Side-chain swaps in a minibinder against a bacterial DUF4065 domain-containing protein

A helical tryptophan, ringed by binder side chains, is the landmark of this site on the target, a bacterial DUF4065 domain-containing protein. The binder is a 71-residue miniprotein. All structures and binding changes described here are computed predictions, not experimental observations.

Target sequence: MRFVYDQRKTAQAAAFLIRLAGGSLNYMVLIKLLYLADRESLIDTGIPITGDRMVAMPHGPVLSGILDEIHLGDGSGRTSVWYEYITEPVAHSVSLRKDAESDELSDYEMEVLSRSFEKFGHMNRWQLVAFTHKLPEWADPNGSSRPIAPEDILRSVGKSDDEIEALTQEAEAVWFVRTP

Starting binder: QPGPDEILTKEEVLEFLEELAKRQGMTESTYEFMKKAIEEAINKEGKKFNQKEVEQYADDKLLEAFFNSYR

Backbone model:
């Protein structure tokens, strides 16, 4: 199953978490909180908030689109929706560029983000690595990286093959309409 | 017990790293990764560390591995 990556919604979701953290947040913590929010939304509704790719890395799962944005930086000369809302890292932390609107986030999605922050926002980056290593969809990629299939997450929480197939067909229909 | 700005022996660095790992909740695999990286910095590059520098180096290595393993 595959999802449409929504860059503006993703930036607003990240900004929402950074605001809850007081305006600044370590970007590994940010990526972990977003992963856990996407995971919860996927389990609850069959659709993640960001639509980003989930990837298993040695220090736990990440969202690869967000990781690429942070790695490439604002100074690349490209237009970036992410950097409309969020600064480049300083001492491994990112901050809000502005008071973020949330018009791309539903009330449900804001609730999921708030729950992720409430449950996990007190954890440091080392504790989040340790916690996410225990997730059933994560397996040590032995110094490399490996895609995490959304179906593996759904299966791990007891979704049937028929339920997963129905959700896959819904996601595929949306993907087909929304992508070239 | 050395102060935060005092240069540590190799043995003191590894003791502090183990205490840091317990306090911060590192996994065994993350601790072993950091231990190897710090031992190489001391043995191969002659780096010297105080307590603050050990903690900063571990943080930098976590973030490096975060990007390097992706690439």

In the starting design, the target's Trp126 is surrounded by binder residues Gln24, Met26, Thr30, Met34, Ala58 and Leu62. The binder's third helix continues across a largely hydrophobic surface that includes target Tyr27, Met28, Ile31 and Leu67, and its C-terminal tail lies near target Asp68. Swaps always refer to the binder. Each variant is built on, and compared with, the running best, which is initially the starting design.

1. D59A with F67L scores below the starting design. In the third helix, binder Asp59 had formed a salt bridge with target Arg125, and Phe67 had packed against target Tyr27, Leu67 and His71. Alanine cannot form that bridge, and leucine offers a smaller surface than the ring. The variant has no reliable pose, and this result alone cannot assign the loss to either swap.

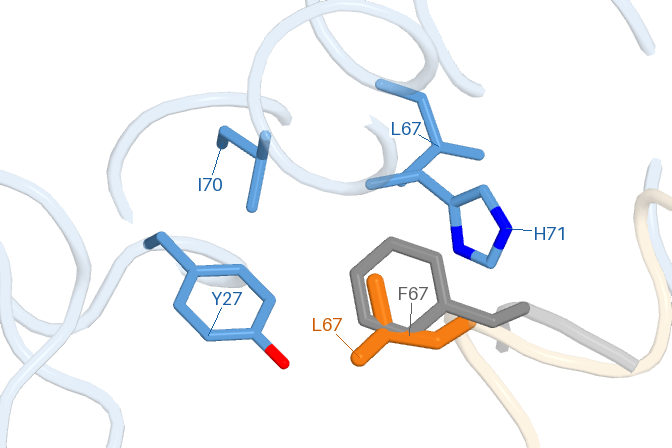
F67L beside target Tyr27, Leu67, Ile70 and His71, with the old side chain gray, the new one orange and target residues blue. Dashes in these pictures mark polar contacts in a single prediction; the text follows the consensus of the predictions, so the two can differ.

2. Q24N with F66M scores level with the running best, which stays in place. In the first helix, the shorter Asn24 keeps glutamine's hydrogen bond to target Asn124 and its packing on Trp126. Binder Phe66 had touched target Tyr27, Met28, Ile31, Val62 and Leu67, whereas Met66 holds only Met28. A new salt bridge from binder Glu55 to target Arg125 may offset the thinner packing.

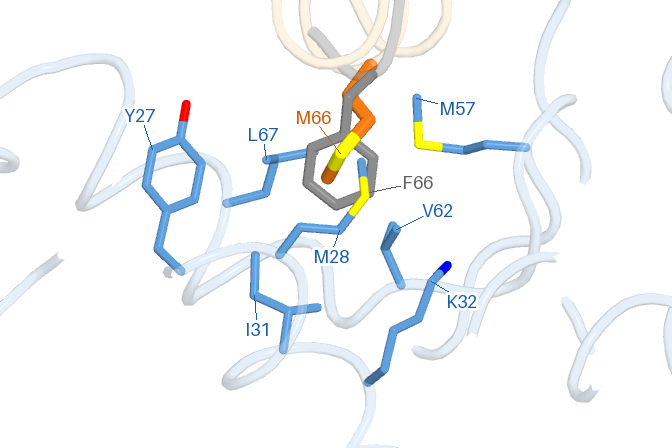
F66M among target Tyr27, Met28, Ile31, Val62 and Leu67.

3. L62N is predicted to diminish binding sharply. Binder Leu62, in the third helix, had nestled among target Met28, His59, Arg125 and Trp126, and with asparagine there the complex cannot be placed with confidence. The two side chains are similar in size, so the likely cause is polarity: an amide is costly to bury without hydrogen-bonding partners.

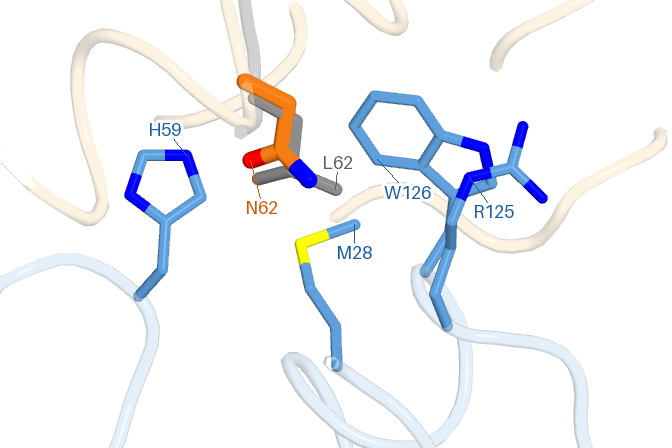
L62N with target Met28, His59, Arg125 and Trp126.

4. D59Y with Y70K scores far below the running best. Tyrosine removes the charge that paired with target Arg125. In the tail, lysine replaces a ring that had rested on target Met57, Ser64, Leu67 and Asp68 and hydrogen-bonded to Asp68. No dependable pose emerges, and either swap could be responsible.

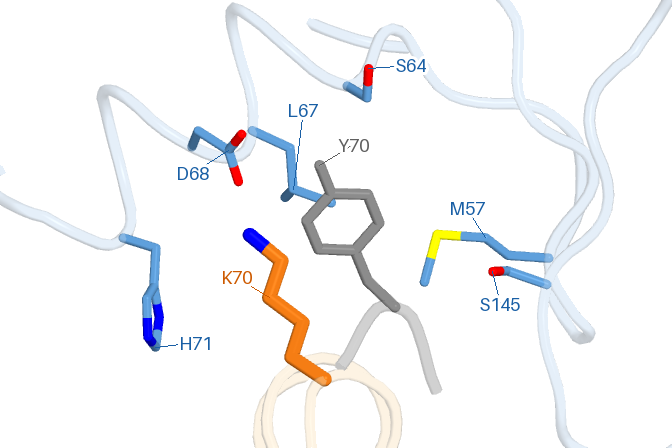
Y70K near target Met57, Ser64, Leu67 and Asp68, with the variant laid onto the earlier design's pose.

5. For D59N with A65I, the prediction is a steep drop in binding. Asparagine keeps the shape of aspartate but lacks the charge for a salt bridge to target Arg125. Binder Ala65, also in the third helix, had only grazed target Met57 and His59, and a branched isoleucine may crowd them. The pose is uncertain, so both explanations remain tentative.

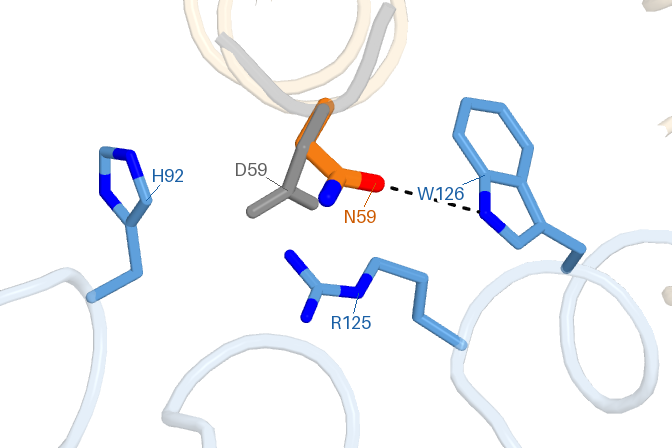
D59N beside target His92, Arg125 and Trp126.

6. R71E leaves the score essentially unchanged and is not carried forward. Neither arginine nor glutamate at the binder's last position holds a steady contact with the target, which probably explains why reversing the charge matters so little in this design. Binder Phe67 picks up packing on target Ile70, with no evident benefit.

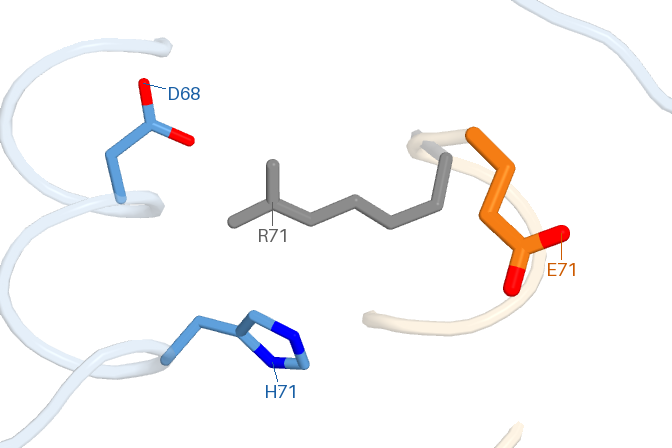
R71E near target Asp68 and His71.

7. T27H with D59L scores below the running best. Binder Thr27, in the loop after the first helix, had packed on target Ala130, and histidine is considerably bulkier. Leucine leaves target Arg125 without its acidic partner, and the binding geometry is again unresolved. Every variant lacking Asp59 so far has scored lower, which suggests that the salt bridge matters, although each carries a second swap.

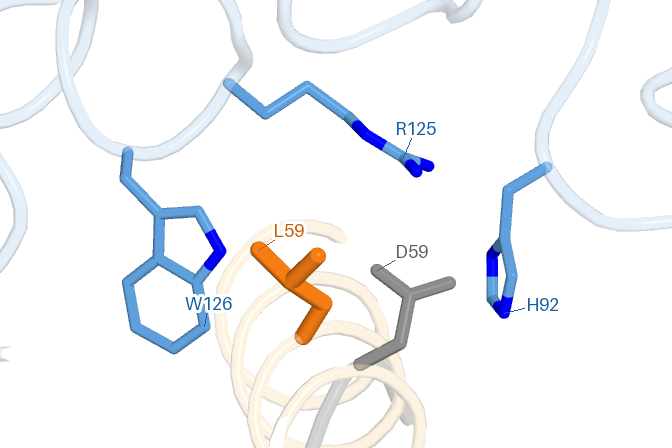
D59L beside target His92, Arg125 and Trp126.

8. D60Y with F67W is predicted to diminish binding. Binder Asp60, in the third helix, had hydrogen-bonded to target His92, while Phe67 had lain against target Tyr27, Leu67 and His71. Both replacements are larger, so crowding is plausible, as is a cost from losing the hydrogen bond. Without a trustworthy pose, these possibilities cannot be separated.

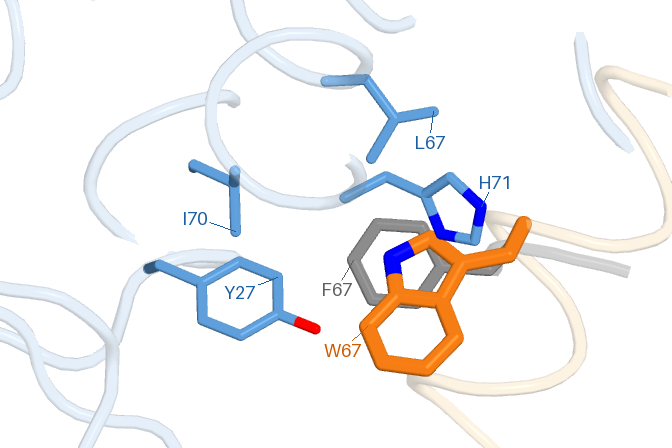
F67W with target Tyr27, Leu67, Ile70 and His71.

9. Q56I with F66M scores about the same as the running best and is set aside. Binder Gln56, in the third helix, had only brushed target His92, and isoleucine makes no lasting contact. This time Met66 reaches all the target residues that phenylalanine did, and binder Thr30 gains a hydrogen bond and packing with target His59. Together with variant 2, this suggests that position 66 tolerates a flexible hydrophobic chain in place of a ring.

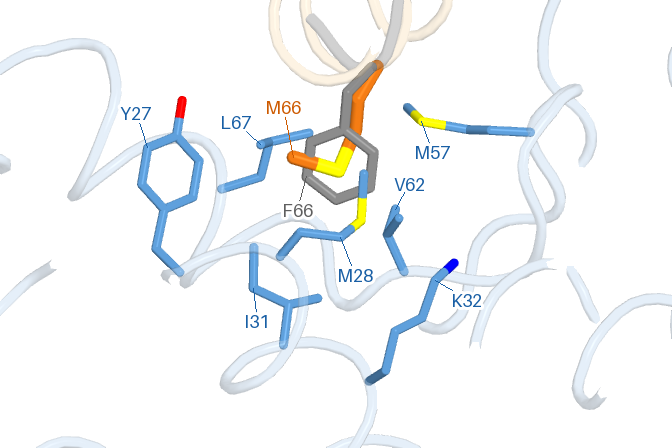
F66M against target Tyr27, Met28, Ile31, Val62 and Leu67.

10. F67L on its own scores above the starting design and becomes the running best. Leucine keeps the packing on target Tyr27 and His71 and trades target Leu67 for Ile70. Binder Leu63 gains a backbone hydrogen bond to target Tyr27 and packing on Arg125, and binder Asn68 now hydrogen-bonds to target His71, while binder Ser69 leaves target Pro58. The smaller side chain may let the end of the helix settle more favorably. The result also points to D59A as the liability in variant 1.

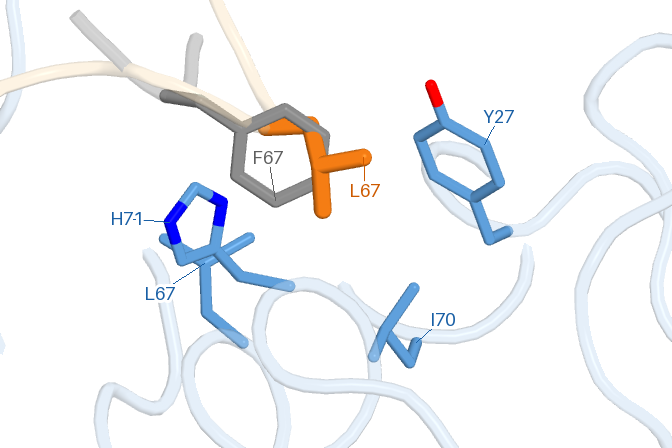
F67L with target Tyr27, Leu67, Ile70 and His71.

11. L20F with Q24E is predicted to boost binding, and both first-helix swaps are carried forward. Binder Leu20 had no steady target contact, whereas Phe20 reaches Trp126 and adds an aromatic surface to the cluster around it. Glu24 preserves glutamine's hydrogen bond to target Asn124 and its packing on Trp126. Elsewhere, binder Tyr70 regains its hydrogen bond and packing with target Asp68, and Leu63 slips off target Arg125. The new ring is a plausible source of the gain, but neither swap is tested alone.

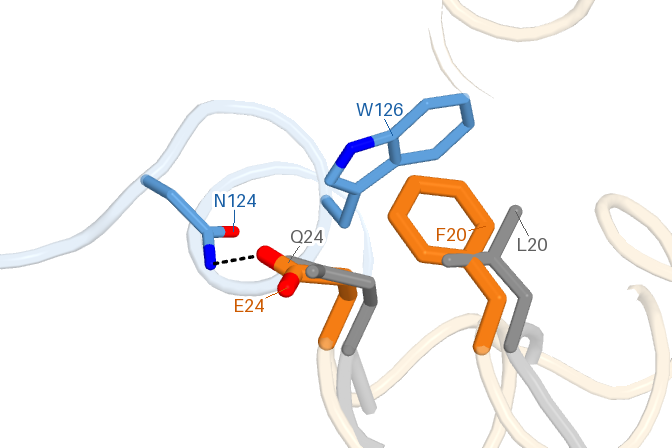
Q24E and L20F beside target Asn124 and Trp126.

12. T27S with Y70E scores above the running best and replaces it. Binder Thr27 had been packing on target Ala130 and His133; serine stays on Ala130 and hydrogen-bonds to His133. Glu70 gives up tyrosine's hydrogen bond and packing with target Asp68 and only skims Ser145. Binder Arg71 now packs on target Met57 and makes a backbone hydrogen bond to Arg53, and binder Glu24 adds a backbone hydrogen bond to target Asn124. Removing the tyrosine may free room for the arginine, though the credit cannot be divided between the swaps.

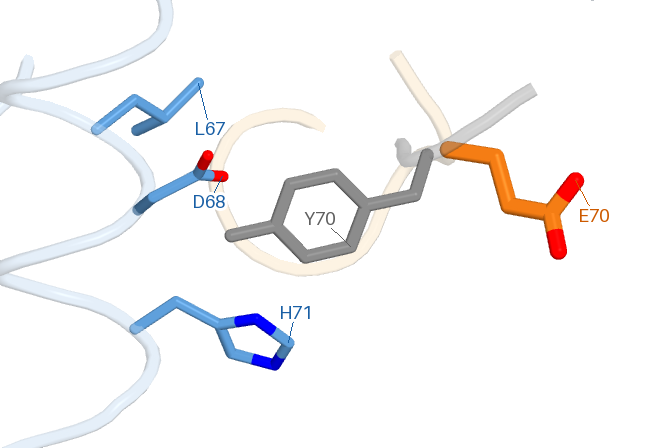
Y70E near target Leu67, Asp68 and His71.

13. F20M with R71D falls far below the running best. Met20 still packs on target Trp126, but Asp71 has no stable contact. In the running best, Arg71 forms a salt bridge with target Asp68, hydrogen-bonds to Arg53 and the backbone of Leu67, and packs on Met57, Ser64, Leu67 and Asp68. A short, acidic side chain suits this site poorly and is the likelier cause, although F20M may contribute. The contrast with variant 6 suggests that charge here matters once the residue engages the target.

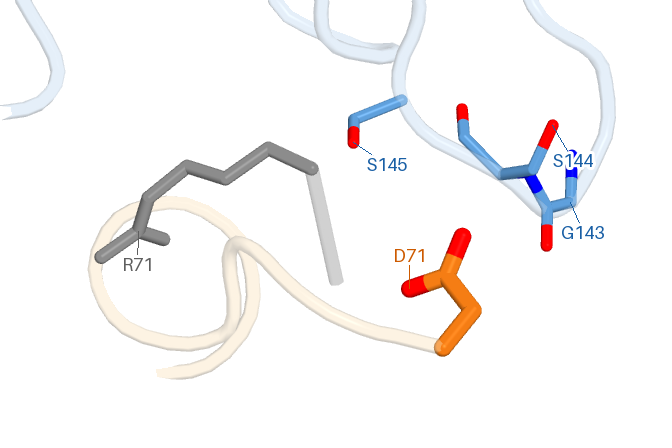
R71D near target Gly143, Ser144 and Ser145, with the old binder laid onto the new pose.

14. D60A is predicted to diminish binding greatly. Alanine cannot make aspartate's hydrogen bond to target His92 and has no steady contact of its own. Further along the helix, binder Leu63 loses its backbone hydrogen bond to target Tyr27 and its packing on Met28, and binder Leu67 leaves target Ile70. New contacts between binder Thr30 and target His59 do not compensate. Asp60 appears to help seat the helix, which also fits variant 8.

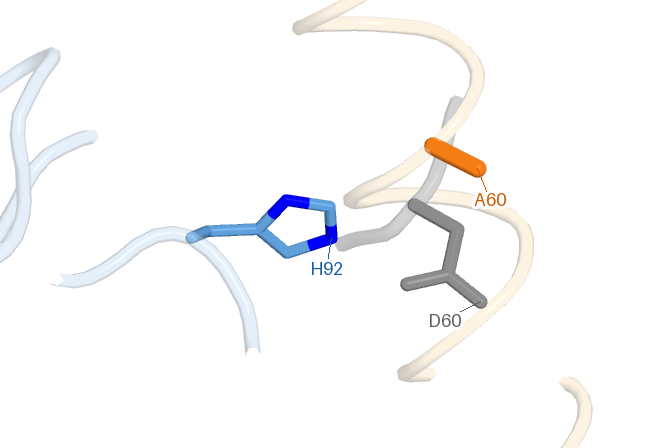
D60A beside target His92.

15. E24M with E70R scores below the running best. Met24 retains the backbone hydrogen bond to target Asn124 and packs on Asn124 and Trp126, but the side-chain hydrogen bond is gone. Arg70, unlike the nearly detached glutamate, packs on target Leu67 and forms a salt bridge with Asp68. Meanwhile, binder Arg71 loses its hold on target Arg53 and Met57 and its packing on Leu67. The neighboring arginines may compete for one patch, though the change at position 24 could also explain the decline.

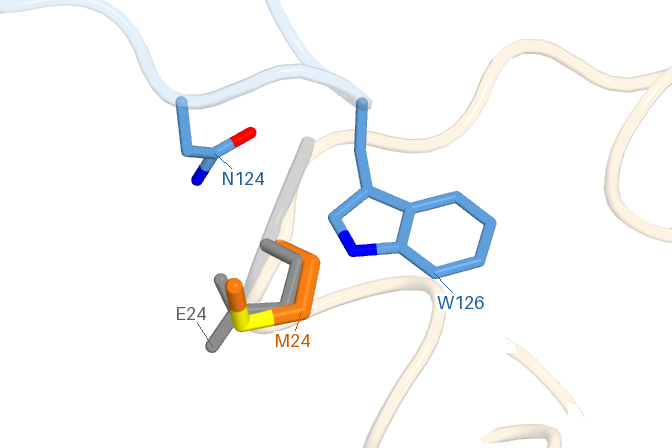
E24M with target Asn124 and Trp126.

16. With S69A the score hardly moves, and the running best keeps its serine. Either side chain at this tail position makes only glancing contact with target Met57, so the hydroxyl appears to contribute little. Binder Leu62 loses its packing on target Arg125 at no apparent cost.

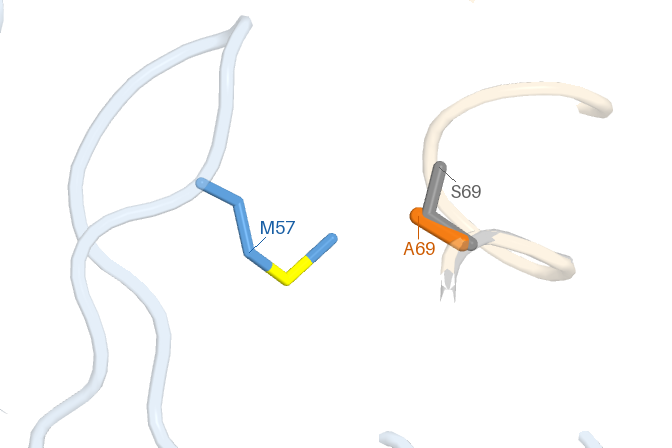
S69A beside target Met57.

17. M34F with N68S scores far below the running best. In the second helix, Phe34 packs on target Trp126 as methionine did, but binder Phe20 loses contact with that residue, perhaps displaced by the new ring. At the end of the third helix, the shorter Ser68 drops asparagine's hydrogen bond to target His71. Hydrogen bonds from binder Ser27 to target His133 and from the Leu63 backbone to target Tyr27 also disappear. Either swap, or both, may drive the loss.

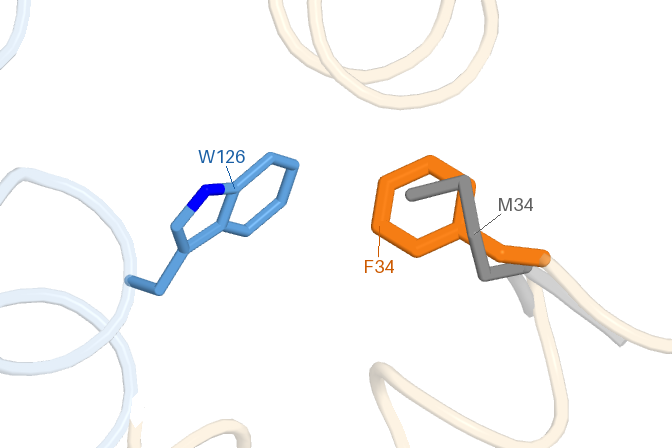
M34F against target Trp126.

The best design overall is variant 12, which carries L20F, Q24E, T27S, F67L and Y70E. It scores far above the starting design, and its interface is predicted with confidence.

Final binder: QPGPDEILTKEEVLEFLEEFAKREGMSESTYEFMKKAIEEAINKEGKKFNQKEVEQYADDKLLEAFLNSER

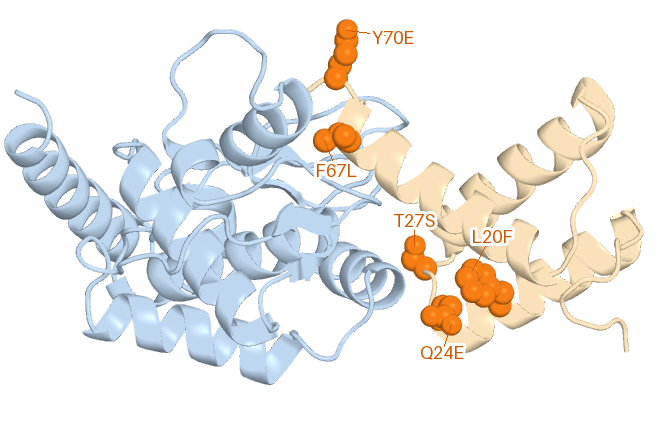
The whole final complex, with the target pale blue, the binder pale orange and side chains that differ from the start as orange spheres.

The predictions favor a binder that encloses target Trp126 in mostly hydrophobic side chains, here Phe20, Met26, Met34, Ala58 and Leu62, with Thr30 alongside. Position 62 has the most direct support for remaining nonpolar. On the surface around target Tyr27 and Met28, binder Leu63 supplies packing, position 66 accepts phenylalanine or methionine, and position 67 does better with leucine than with phenylalanine.

The favored polar contacts are binder Asp60 to target His92, supported by a single swap, and Asp59 to target Arg125, supported by several paired swaps. With less certainty, the predictions also favor a hydrogen-bonding side chain at 24 for target Asn124, serine at 27 for His133, asparagine at 68 for His71, and Glu70 beside an Arg71 that pairs with target Asp68. Positions 56 and 69 appear permissive. The predictions argue against removing either aspartate or placing a polar residue at 62 and, more tentatively, against a ring at 34, arginine at 70, or an acid at 71 once that position meets the target.